# Substitutions in an antibody Fv against a CopY family regulator

The target is a bacterial CopY family transcriptional regulator.

Target sequence: MPKTDTLSRREREMMNIIFARGRATATEVMDAMDDPPTYSAVRATLRVLEQKGHLKHQHDGAKYVYLPTVNRDRVRLSALDQLLATFFDGSAANVVATLIERQKANMTDEELDRLSTLIGEARKEGR

Starting Fv, numbered sequentially along each chain: VH: QVQLQQSGTELVMPGASVKMSCKASGYSFKDGEYHWVKQRPGQGLEWIGSILPPKDKISHNEKFKGKATLTVDESSSTAYMQLSSLTSEDSAVYFCSRADIDSDGDVYWGQGTSVTVSS VL: DIVLTQSPAILSVSPGERVSFSCRASQNIELFLHWYQQRTNESPRLIIKYASELASGIPSRFSGSGSGTDFTLSINSVESEDIADYYCQQFLYFPLTFGGGTKLELK

The predicted pose of the binder on its target:
């Protein structure tokens, strides 16, 4: 059970980079970081993330290529739960209202119809 | 097998500058991070800074900012350190070392360059 | 700066004895610690990387353990070629720092 609430700021930055790319070598992680530490510290941090169960590696010749152990949807759900708890008092309605208000000019009619359908389905289920 | 060959002994006058070299062989130059370390006679080890050739990313110990200048020349597979405004406190052996970027993370060291600042 | 405190300053042992070197960090450095050996008039040589992994070409009588702030280097049966100074180095926080060293000598 990987937990984002146990990650340091550096570890979180590195996980975000690897999730965005799908996979990365230590050099690719360093290249994407803001103000990275030495290579040894980056590589050691990747090993810590692997020991904590957040990453696995494969070989590409002599190099390690790091991949997430969980898919992006599970990470999205964990981040959403944290957002709800931290800033919205656990209110999904407040999050949805905030998102719609900020993004409505950028949403297609198809996206709005899909949201309306999902809301309707949730109401049928007593949710 | 990585080998680091450092330049020879330097005897210099106070106030001068010296530029020493660290030539890498047996491995890709750009796949390593190069560190410089000072050791005065009978003393421990002191980190000066590091340079990562693909990006020329330099990290310095603040104690050596302005004293030490780190550069690389990829075409000759050589890392350089220049020491400026030399004093007797700069008399030491200066080691380069190479940390591998994308493999097992081993660290290899040069044989050291001895610098003596004459009084 | 992270201070690494090595103790004792000098270890005197007989050949074949087990010996341990202590390194304590002033704050949590997780596993980001290397151990180096330096014989007289030689450059340092990596022995243990990442607190506990044996470096390439290092005999299996050497081992490392610890995490966080307390680290140990051990030699399970000292040989005469092991006579040297031993340094720990942290590499998590800038500036990188070394311990003051422990000298291993034969009785």
């Amino acid at each position: 059970m990987p937990k984002t609430d146990t990650l340091s700021r550096r570890e979180r930055e590195m996980m975000n980079i690897i999730f965005a790319r799908g996979r990365a070598t230590a050099t690719e992680v360093m290249d994407a970081m803001d103000d990275p530490p030495t290579y040894s510290a980056v590589r050691a941090t990747l090993r810590v993330l692997e020991q904590k169960g957040h990453l696995k590696h494969q070989h590409d010749g002599a190099k390690y290529v790091y991949l997430p152990t969980v898919n992006r949807d599970r990470v999205r759900l964990s981040a959403l739960d944290q957002l709800l708890a931290t800033f919205f008092d656990g209110s999904a309605a407040n999050v949805v209202a905030t998102l719609i208000e900020r993004q409505k000019a950028n949403m297609t009619d198809e996206e709005l119809d899909r949201l309306s359908t999902l809301i309707g389905e949730a109401r049928k289920e007593g949710r | 097998q990585v080998q680091l060959q450092q330049s020879g002994t330097e005897l210099v006058m106070p106030g001068a500058s010296v530029k020493m070299s660290c030539k890498a062989s047996g491995y890709s130059f750009k796949d390593g991070e190069y560190h410089w370390v000072k050791q005065r006679p009978g003393q421990g080890l002191e980190w000066i800074g590091s340079i990562l050739p693909p990006k020329d990313k330099i990290s310095h110990n603040e104690k050596f900012k302005g004293k030490a200048t780190l550069t690389v020349d990829e075409s000759s597979s050589t890392a350089y350190m220049q020491l400026s405004s030399l004093t007797s406190e700069d008399s030491a052996v200066y080691f380069c070392s190479r940390a591998d970027i994308d493999s097992d993370g081993d660290v290899y060291w040069g044989q050291g360059t001895s610098v003596t600042v004459s009084s | 700066d992270i201070v690494l405190t090595q103790s004792p300053a000098i270890l005197s042992v007989s050949p074949g004895e087990r010996v341990s070197f202590s390194c304590r960090a002033s704050q949590n450095i997780e596993l980001f610690l290397h151990w180096y050996q330096q014989r007289t008039n030689e450059s340092p040589r990596l022995i243990i990387k990442y607190a506990s992994e044996l470096a390439s070409g290092i005999p299996s009588r050497f081992s490392g353990s610890g995490s966080g702030t307390d680290f140990t280097l051990s030699i399970n049966s000292v040989e005469s070629e092991d006579i040297a100074d031993y340094y720990c180095q942290q590499f998590l926080y800038f500036p990188l720092t070394f311990g003051g060293g422990t000298k291993l000598e034969l009785k």

All structures and binding outcomes here come from a prediction model, not from measurement.

## Light-chain Y93R

Q: Light-chain Y93, in CDR-L3, has no steady contact with the target. What is the predicted verdict on Y93R?

A: Beneficial, and this variant becomes the working design. The arginine forms a salt bridge with target D35 and hydrogen bonds to the backbone of D35 and P36. These probably outweigh its closeness to the positive target R10 and some contacts lost elsewhere.

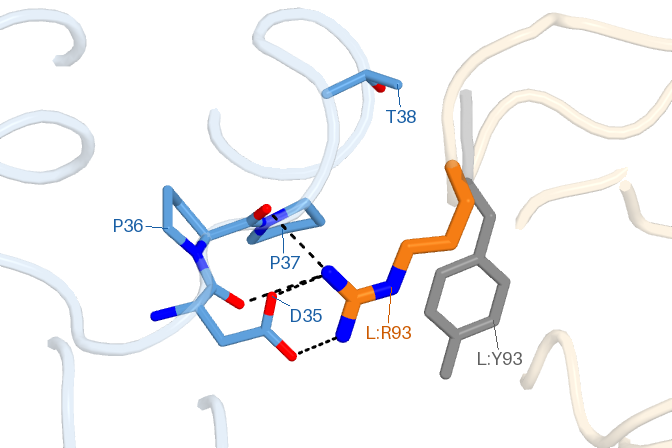
Light-chain Y93R beside target D35 to T38 (blue), with the old side chain gray, the new one orange and the old binder laid onto the new pose. Throughout, dashed lines are the polar contacts of just the one model drawn; the description keeps to bonds found in a majority of the models.

## Heavy-chain D104N

Q: Heavy-chain D104, in CDR-H3, only grazes target R47. Would D104N tighten or loosen the modelled grip?

A: Neither, likely. The asparagine brushes target R43, and heavy-chain I101 stops packing against target Y39. The charge at this marginal position seems to matter little, and the working design is unchanged.

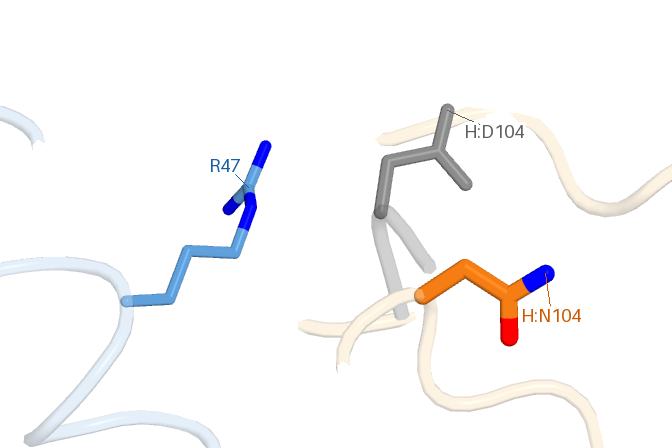
Heavy-chain D104N near target R47.

## Light-chain Y50F and L92E

Q: Light-chain Y50 (CDR-L2) rests against target A44 and R47, while light-chain L92 (CDR-L3) shares a backbone-to-backbone hydrogen bond with target T38. Is the Y50F/L92E variant predicted to bind worse than the working design?

A: Yes, it is worse, and is set aside. Light-chain F50 keeps only target A44. Light-chain E92 loses the backbone bond and pairs with target R10, whose salt bridge to light-chain E30 disappears. The new bridge may merely replace the old, though neither substitution can be blamed alone.

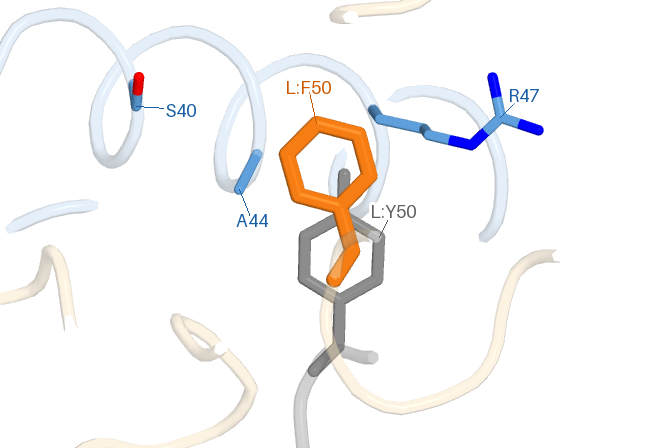
Light-chain Y50F with target S40, A44 and R47.

## Heavy-chain D102T and light-chain R93Y

Q: Heavy-chain D102 (CDR-H3) lies against target Y64 and hydrogen-bonds to it through its own backbone. Light-chain R93 holds target D35 and P36. At a best estimate, does D102T with R93Y strengthen, weaken or preserve binding?

A: Weakens, by this estimate, so neither is kept. The threonine only skims target R43, A62 and Y64, and the tyrosine gives up the arginine's bonds. Undoing the earlier gain plausibly explains at least part of the loss.

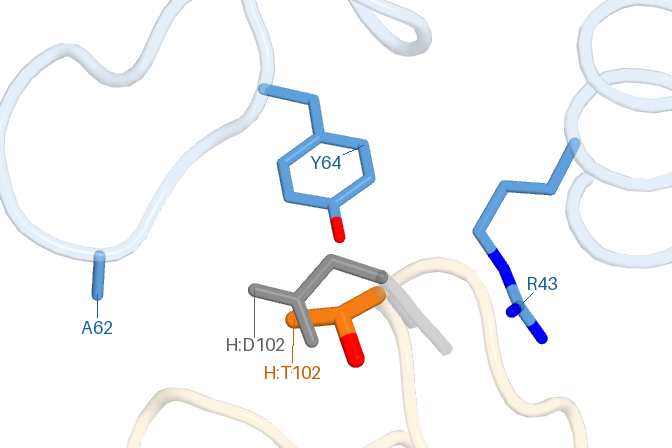
Heavy-chain D102T with target R43, A62 and Y64.

## Heavy-chain D31L and light-chain E30N

Q: Heavy-chain D31 (CDR-H1) just reaches target A62, and light-chain E30 (CDR-L1) forms a salt bridge with target R10. Should D31L with E30N be considered a gain-of-binding variant?

A: No, it is predicted to lose binding and is dropped. The leucine settles against target A62 and K63, but the asparagine finds no steady partner. The lost salt bridge may outweigh both this packing and new hydrogen bonds elsewhere to target T27 and Q51.

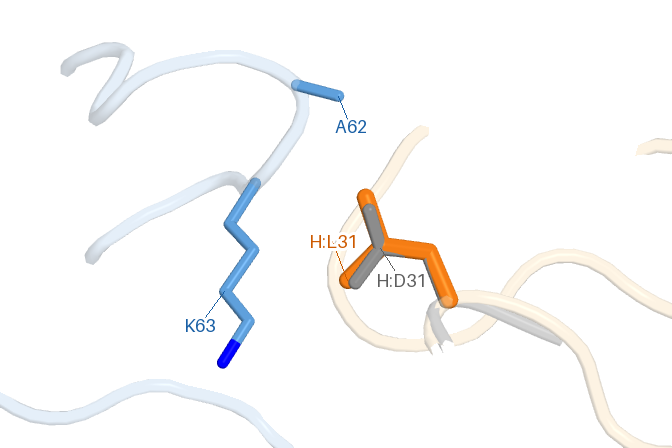
Heavy-chain D31L near target A62 and K63, with the old binder laid onto the new pose.

## Heavy-chain D102L and light-chain E30I

Q: Heavy-chain D102 contacts target Y64, and light-chain E30 pairs with target R10. What is the computed verdict on D102L with E30I?

A: Strongly detrimental, and the working design stays. No reliable pose emerges, so contacts cannot explain the result, although isoleucine has no charge with which to keep a salt bridge.

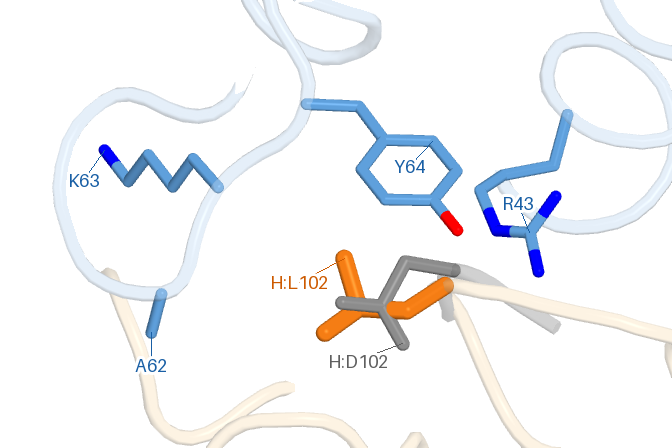
Heavy-chain D102L laid onto the earlier pose, near target R43, A62, K63 and Y64.

## Light-chain E30R

Q: E30R reverses the charge of the light-chain partner of target R10. Would it tighten or loosen the predicted grip?

A: Loosen it, so the glutamate stays. The arginine forms a salt bridge with target E11 instead, apparently a poorer anchor than R10.

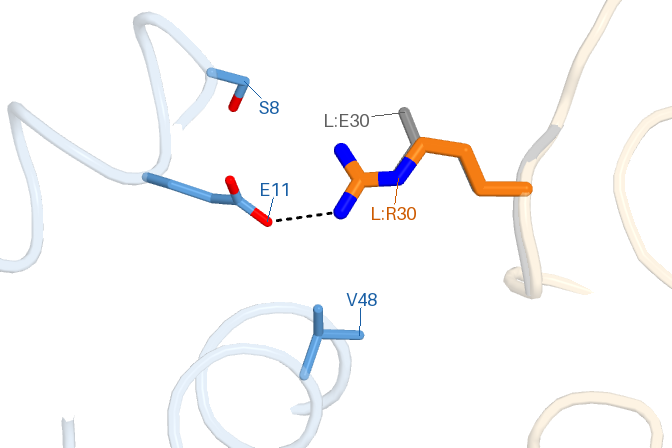
Light-chain E30R near target S8, E11 and V48, with the old binder laid onto the new pose.

## Heavy-chain I101T and D104N

Q: Heavy-chain I101 (CDR-H3) packs against target Y39 and R43, and its backbone hydrogen-bonds to R43. Heavy-chain D104 grazes target R47. Is the I101T/D104N variant expected to bind worse than the working design?

A: No, it is better, and both substitutions are carried forward. The threonine lightly touches target R43 and A62, and the asparagine has no steady contact. Heavy-chain E33 now lies against target Y39, and heavy-chain D31 against target K63. Since D104N alone is neutral, I101T seems to matter, by itself or in combination, perhaps by letting neighbouring residues settle closer.

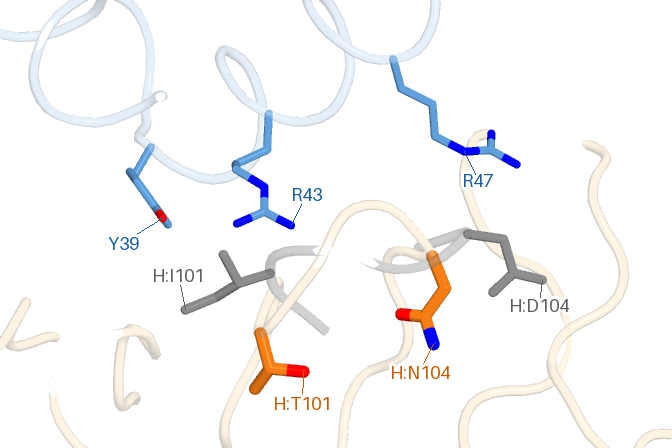
Heavy-chain I101T and D104N with target Y39, R43 and R47.

## Heavy-chain E33V and light-chain L92G

Q: Heavy-chain E33 (CDR-H1) rests on target Y39, and light-chain L92 bonds to the backbone of target T38. Does E33V with L92G strengthen, weaken or preserve estimated binding?

A: Weakens, by this estimate, and neither is kept. The valine still meets target Y39, but the glycine loses the backbone bond, and light-chain R93 loses its salt bridge to target D35. Glycine's flexibility may unsettle CDR-L3, though its effect is not isolated.

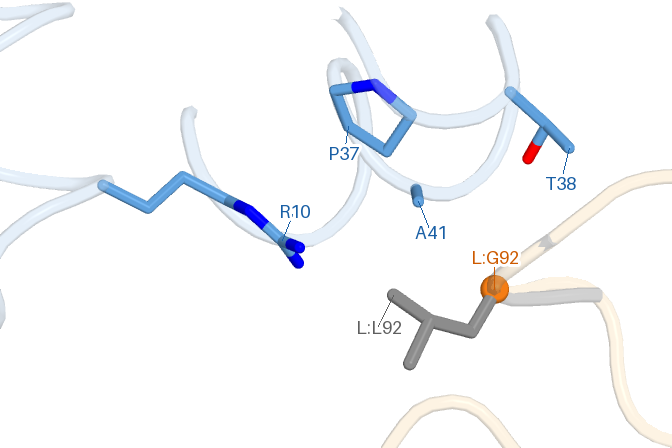
Light-chain L92G with target R10, P37, T38 and A41.

## Heavy-chain T101I and light-chain F91L

Q: Heavy-chain T101 skims target R43 and A62. Light-chain F91 (CDR-L3) covers target S40 and A41, and its backbone bonds to target T38. Should T101I with F91L count as a gain-of-binding variant?

A: No, it loses predicted binding and is set aside. The leucine keeps target T38 and S40 but loses A41. The isoleucine returns to target Y39, while heavy-chain E33 loses its packing there. Both the reversion and the missing aromatic ring could contribute.

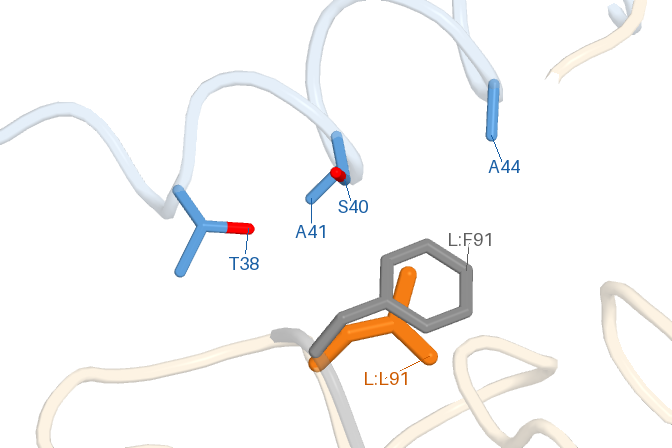
Light-chain F91L with target T38, S40, A41 and A44.

## Heavy-chain D102Q and S103F

Q: In CDR-H3, heavy-chain D102 now only brushes target R43 and Y64, while the backbone of heavy-chain S103 bonds to target R47. What is the predicted verdict on D102Q with S103F?

A: Detrimental, so neither is kept. Both new residues pack against target Y64, the glutamine also hydrogen-bonds to it, and the R47 bond survives. Heavy-chain D31 loses target K63, but the contacts do not clearly explain the decline.

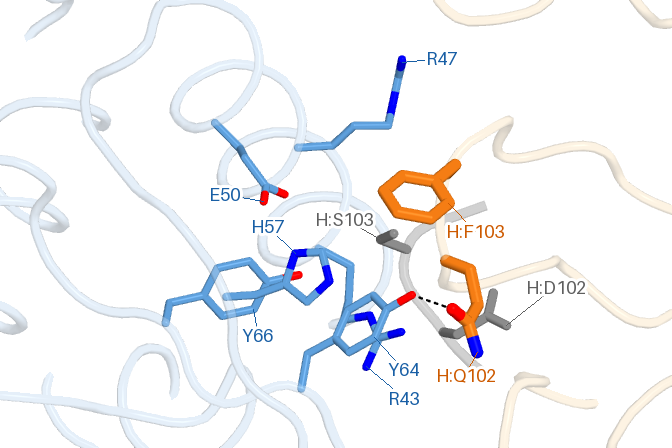
Heavy-chain D102Q and S103F with target residues including R43, R47 and Y64.

## Light-chain E30Q

Q: Light-chain E30 still pairs with target R10. Would E30Q, similar in shape but uncharged, tighten or loosen the modelled grip?

A: Loosen it greatly, so the glutamate stays. The glutamine has no steady contact, the pose shifts, and light-chain R93 loses its salt bridge to target D35. This single substitution suggests that the negative charge itself helps position the light chain.

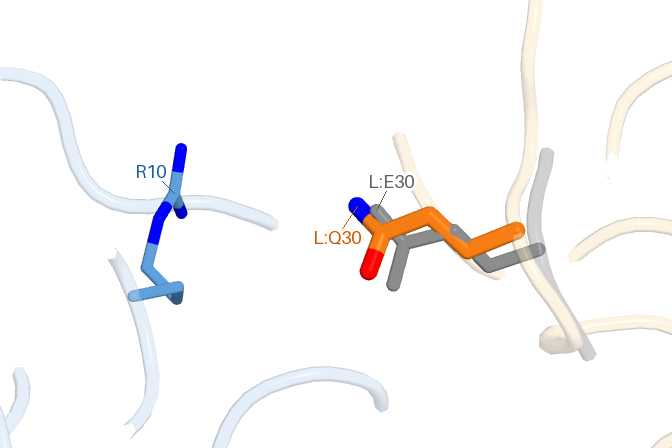
Light-chain E30Q with target R10.

## Heavy-chain P54I and V107I

Q: Neither heavy-chain P54 (CDR-H2) nor V107 (CDR-H3) steadily contacts the target. Is the P54I/V107I variant predicted to bind worse than the working design?

A: No, it is better, and becomes the working design. Heavy-chain I54 grazes target T27, Y39 and K63, while heavy-chain I107 has no steady contact. Heavy-chain K55 gains packing with target T27, heavy-chain D102 regains its backbone bond to target Y64, and light-chain F32 trades target A44 for R10. The benefit may come indirectly from loop shape, and cannot be assigned to either substitution.

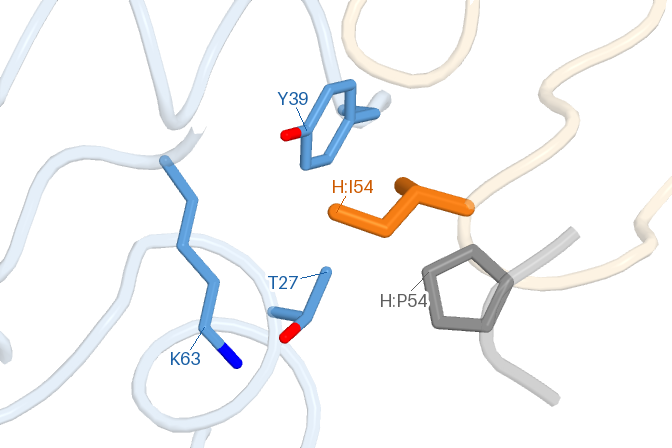
Heavy-chain P54I with target T27, Y39 and K63.

## Light-chain L92D and R93L

Q: Light-chain L92 bonds to the backbone of target T38, and light-chain R93 holds target D35 and P36. At a best estimate, does L92D with R93L strengthen, weaken or preserve binding?

A: Weakens it sharply, by this estimate, and the variant is dropped. The aspartate pairs with target R10, the leucine finds no steady partner, and the pose shifts, breaking the salt bridge from heavy-chain K55 to target D31. Losing both holds on the target's loop is a likely cause.

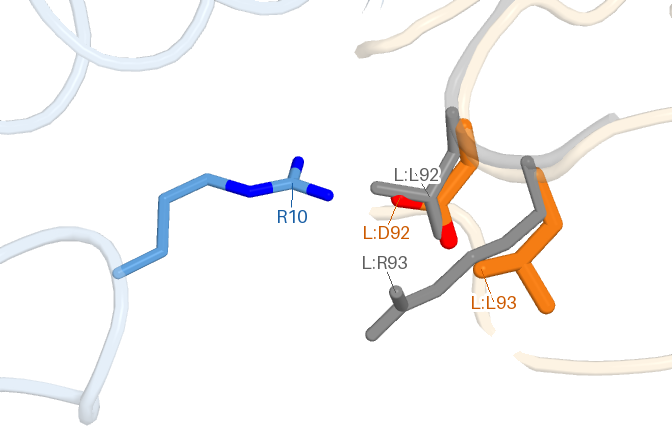
Light-chain L92D and R93L near target R10, with the old binder laid onto the new pose.

## Heavy-chain N104G and light-chain L92W

Q: Heavy-chain N104 lightly touches target R47, and light-chain L92 has its backbone bond to target T38. Should N104G with L92W be considered a gain-of-binding variant?

A: No, predicted binding falls steeply, and neither is kept. The glycine skims target R43 and Y64, the tryptophan has no steady contact, and the shifted pose lacks the salt bridge from light-chain E30 to target R10. Tryptophan's bulk, glycine's flexibility or both may be responsible.

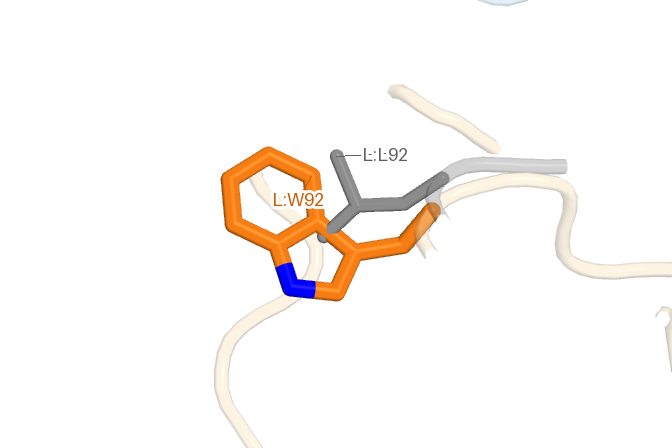
Light-chain L92W, with the old binder laid onto the new pose and no target residue close enough to draw.

## What the predictions favor

The best design combines light-chain Y93R with heavy-chain P54I, I101T, D104N and V107I. It is predicted to bind far better than the start, with moderate confidence in the modelled interface.

Final sequence: VH: QVQLQQSGTELVMPGASVKMSCKASGYSFKDGEYHWVKQRPGQGLEWIGSILPIKDKISHNEKFKGKATLTVDESSSTAYMQLSSLTSEDSAVYFCSRADTDSNGDIYWGQGTSVTVSS VL: DIVLTQSPAILSVSPGERVSFSCRASQNIELFLHWYQQRTNESPRLIIKYASELASGIPSRFSGSGSGTDFTLSINSVESEDIADYYCQQFLRFPLTFGGGTKLELK

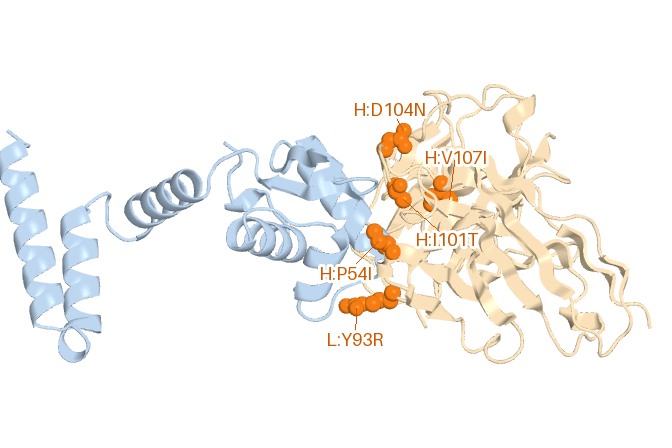
The final complex, with the target pale blue, the binder pale orange and the substituted side chains as orange spheres.

The predictions most clearly favor two light-chain charges: a glutamate at 30 facing target R10, and an arginine at 93 reaching target D35 and P36. They also favor keeping light-chain F91 and L92, whose backbones bond to target T38, and light-chain Y50 against the target helix at A44 and V48, although this evidence comes from paired substitutions.

On the heavy chain, they favor a small polar threonine at 101 beside target R43 and, less certainly, aspartate at 102 beside target Y64 and the isoleucine pair at 54 and 107. Salt bridges from heavy-chain K55 to target D31 and from light-chain E53 to target R47 also span the modelled interface, but no variant tests them.

The predictions argue against removing either favored light-chain charge, or putting an acidic, flexible or bulky residue at light-chain 92. New salt bridges and extra packing do not appear to make up for losing those anchors.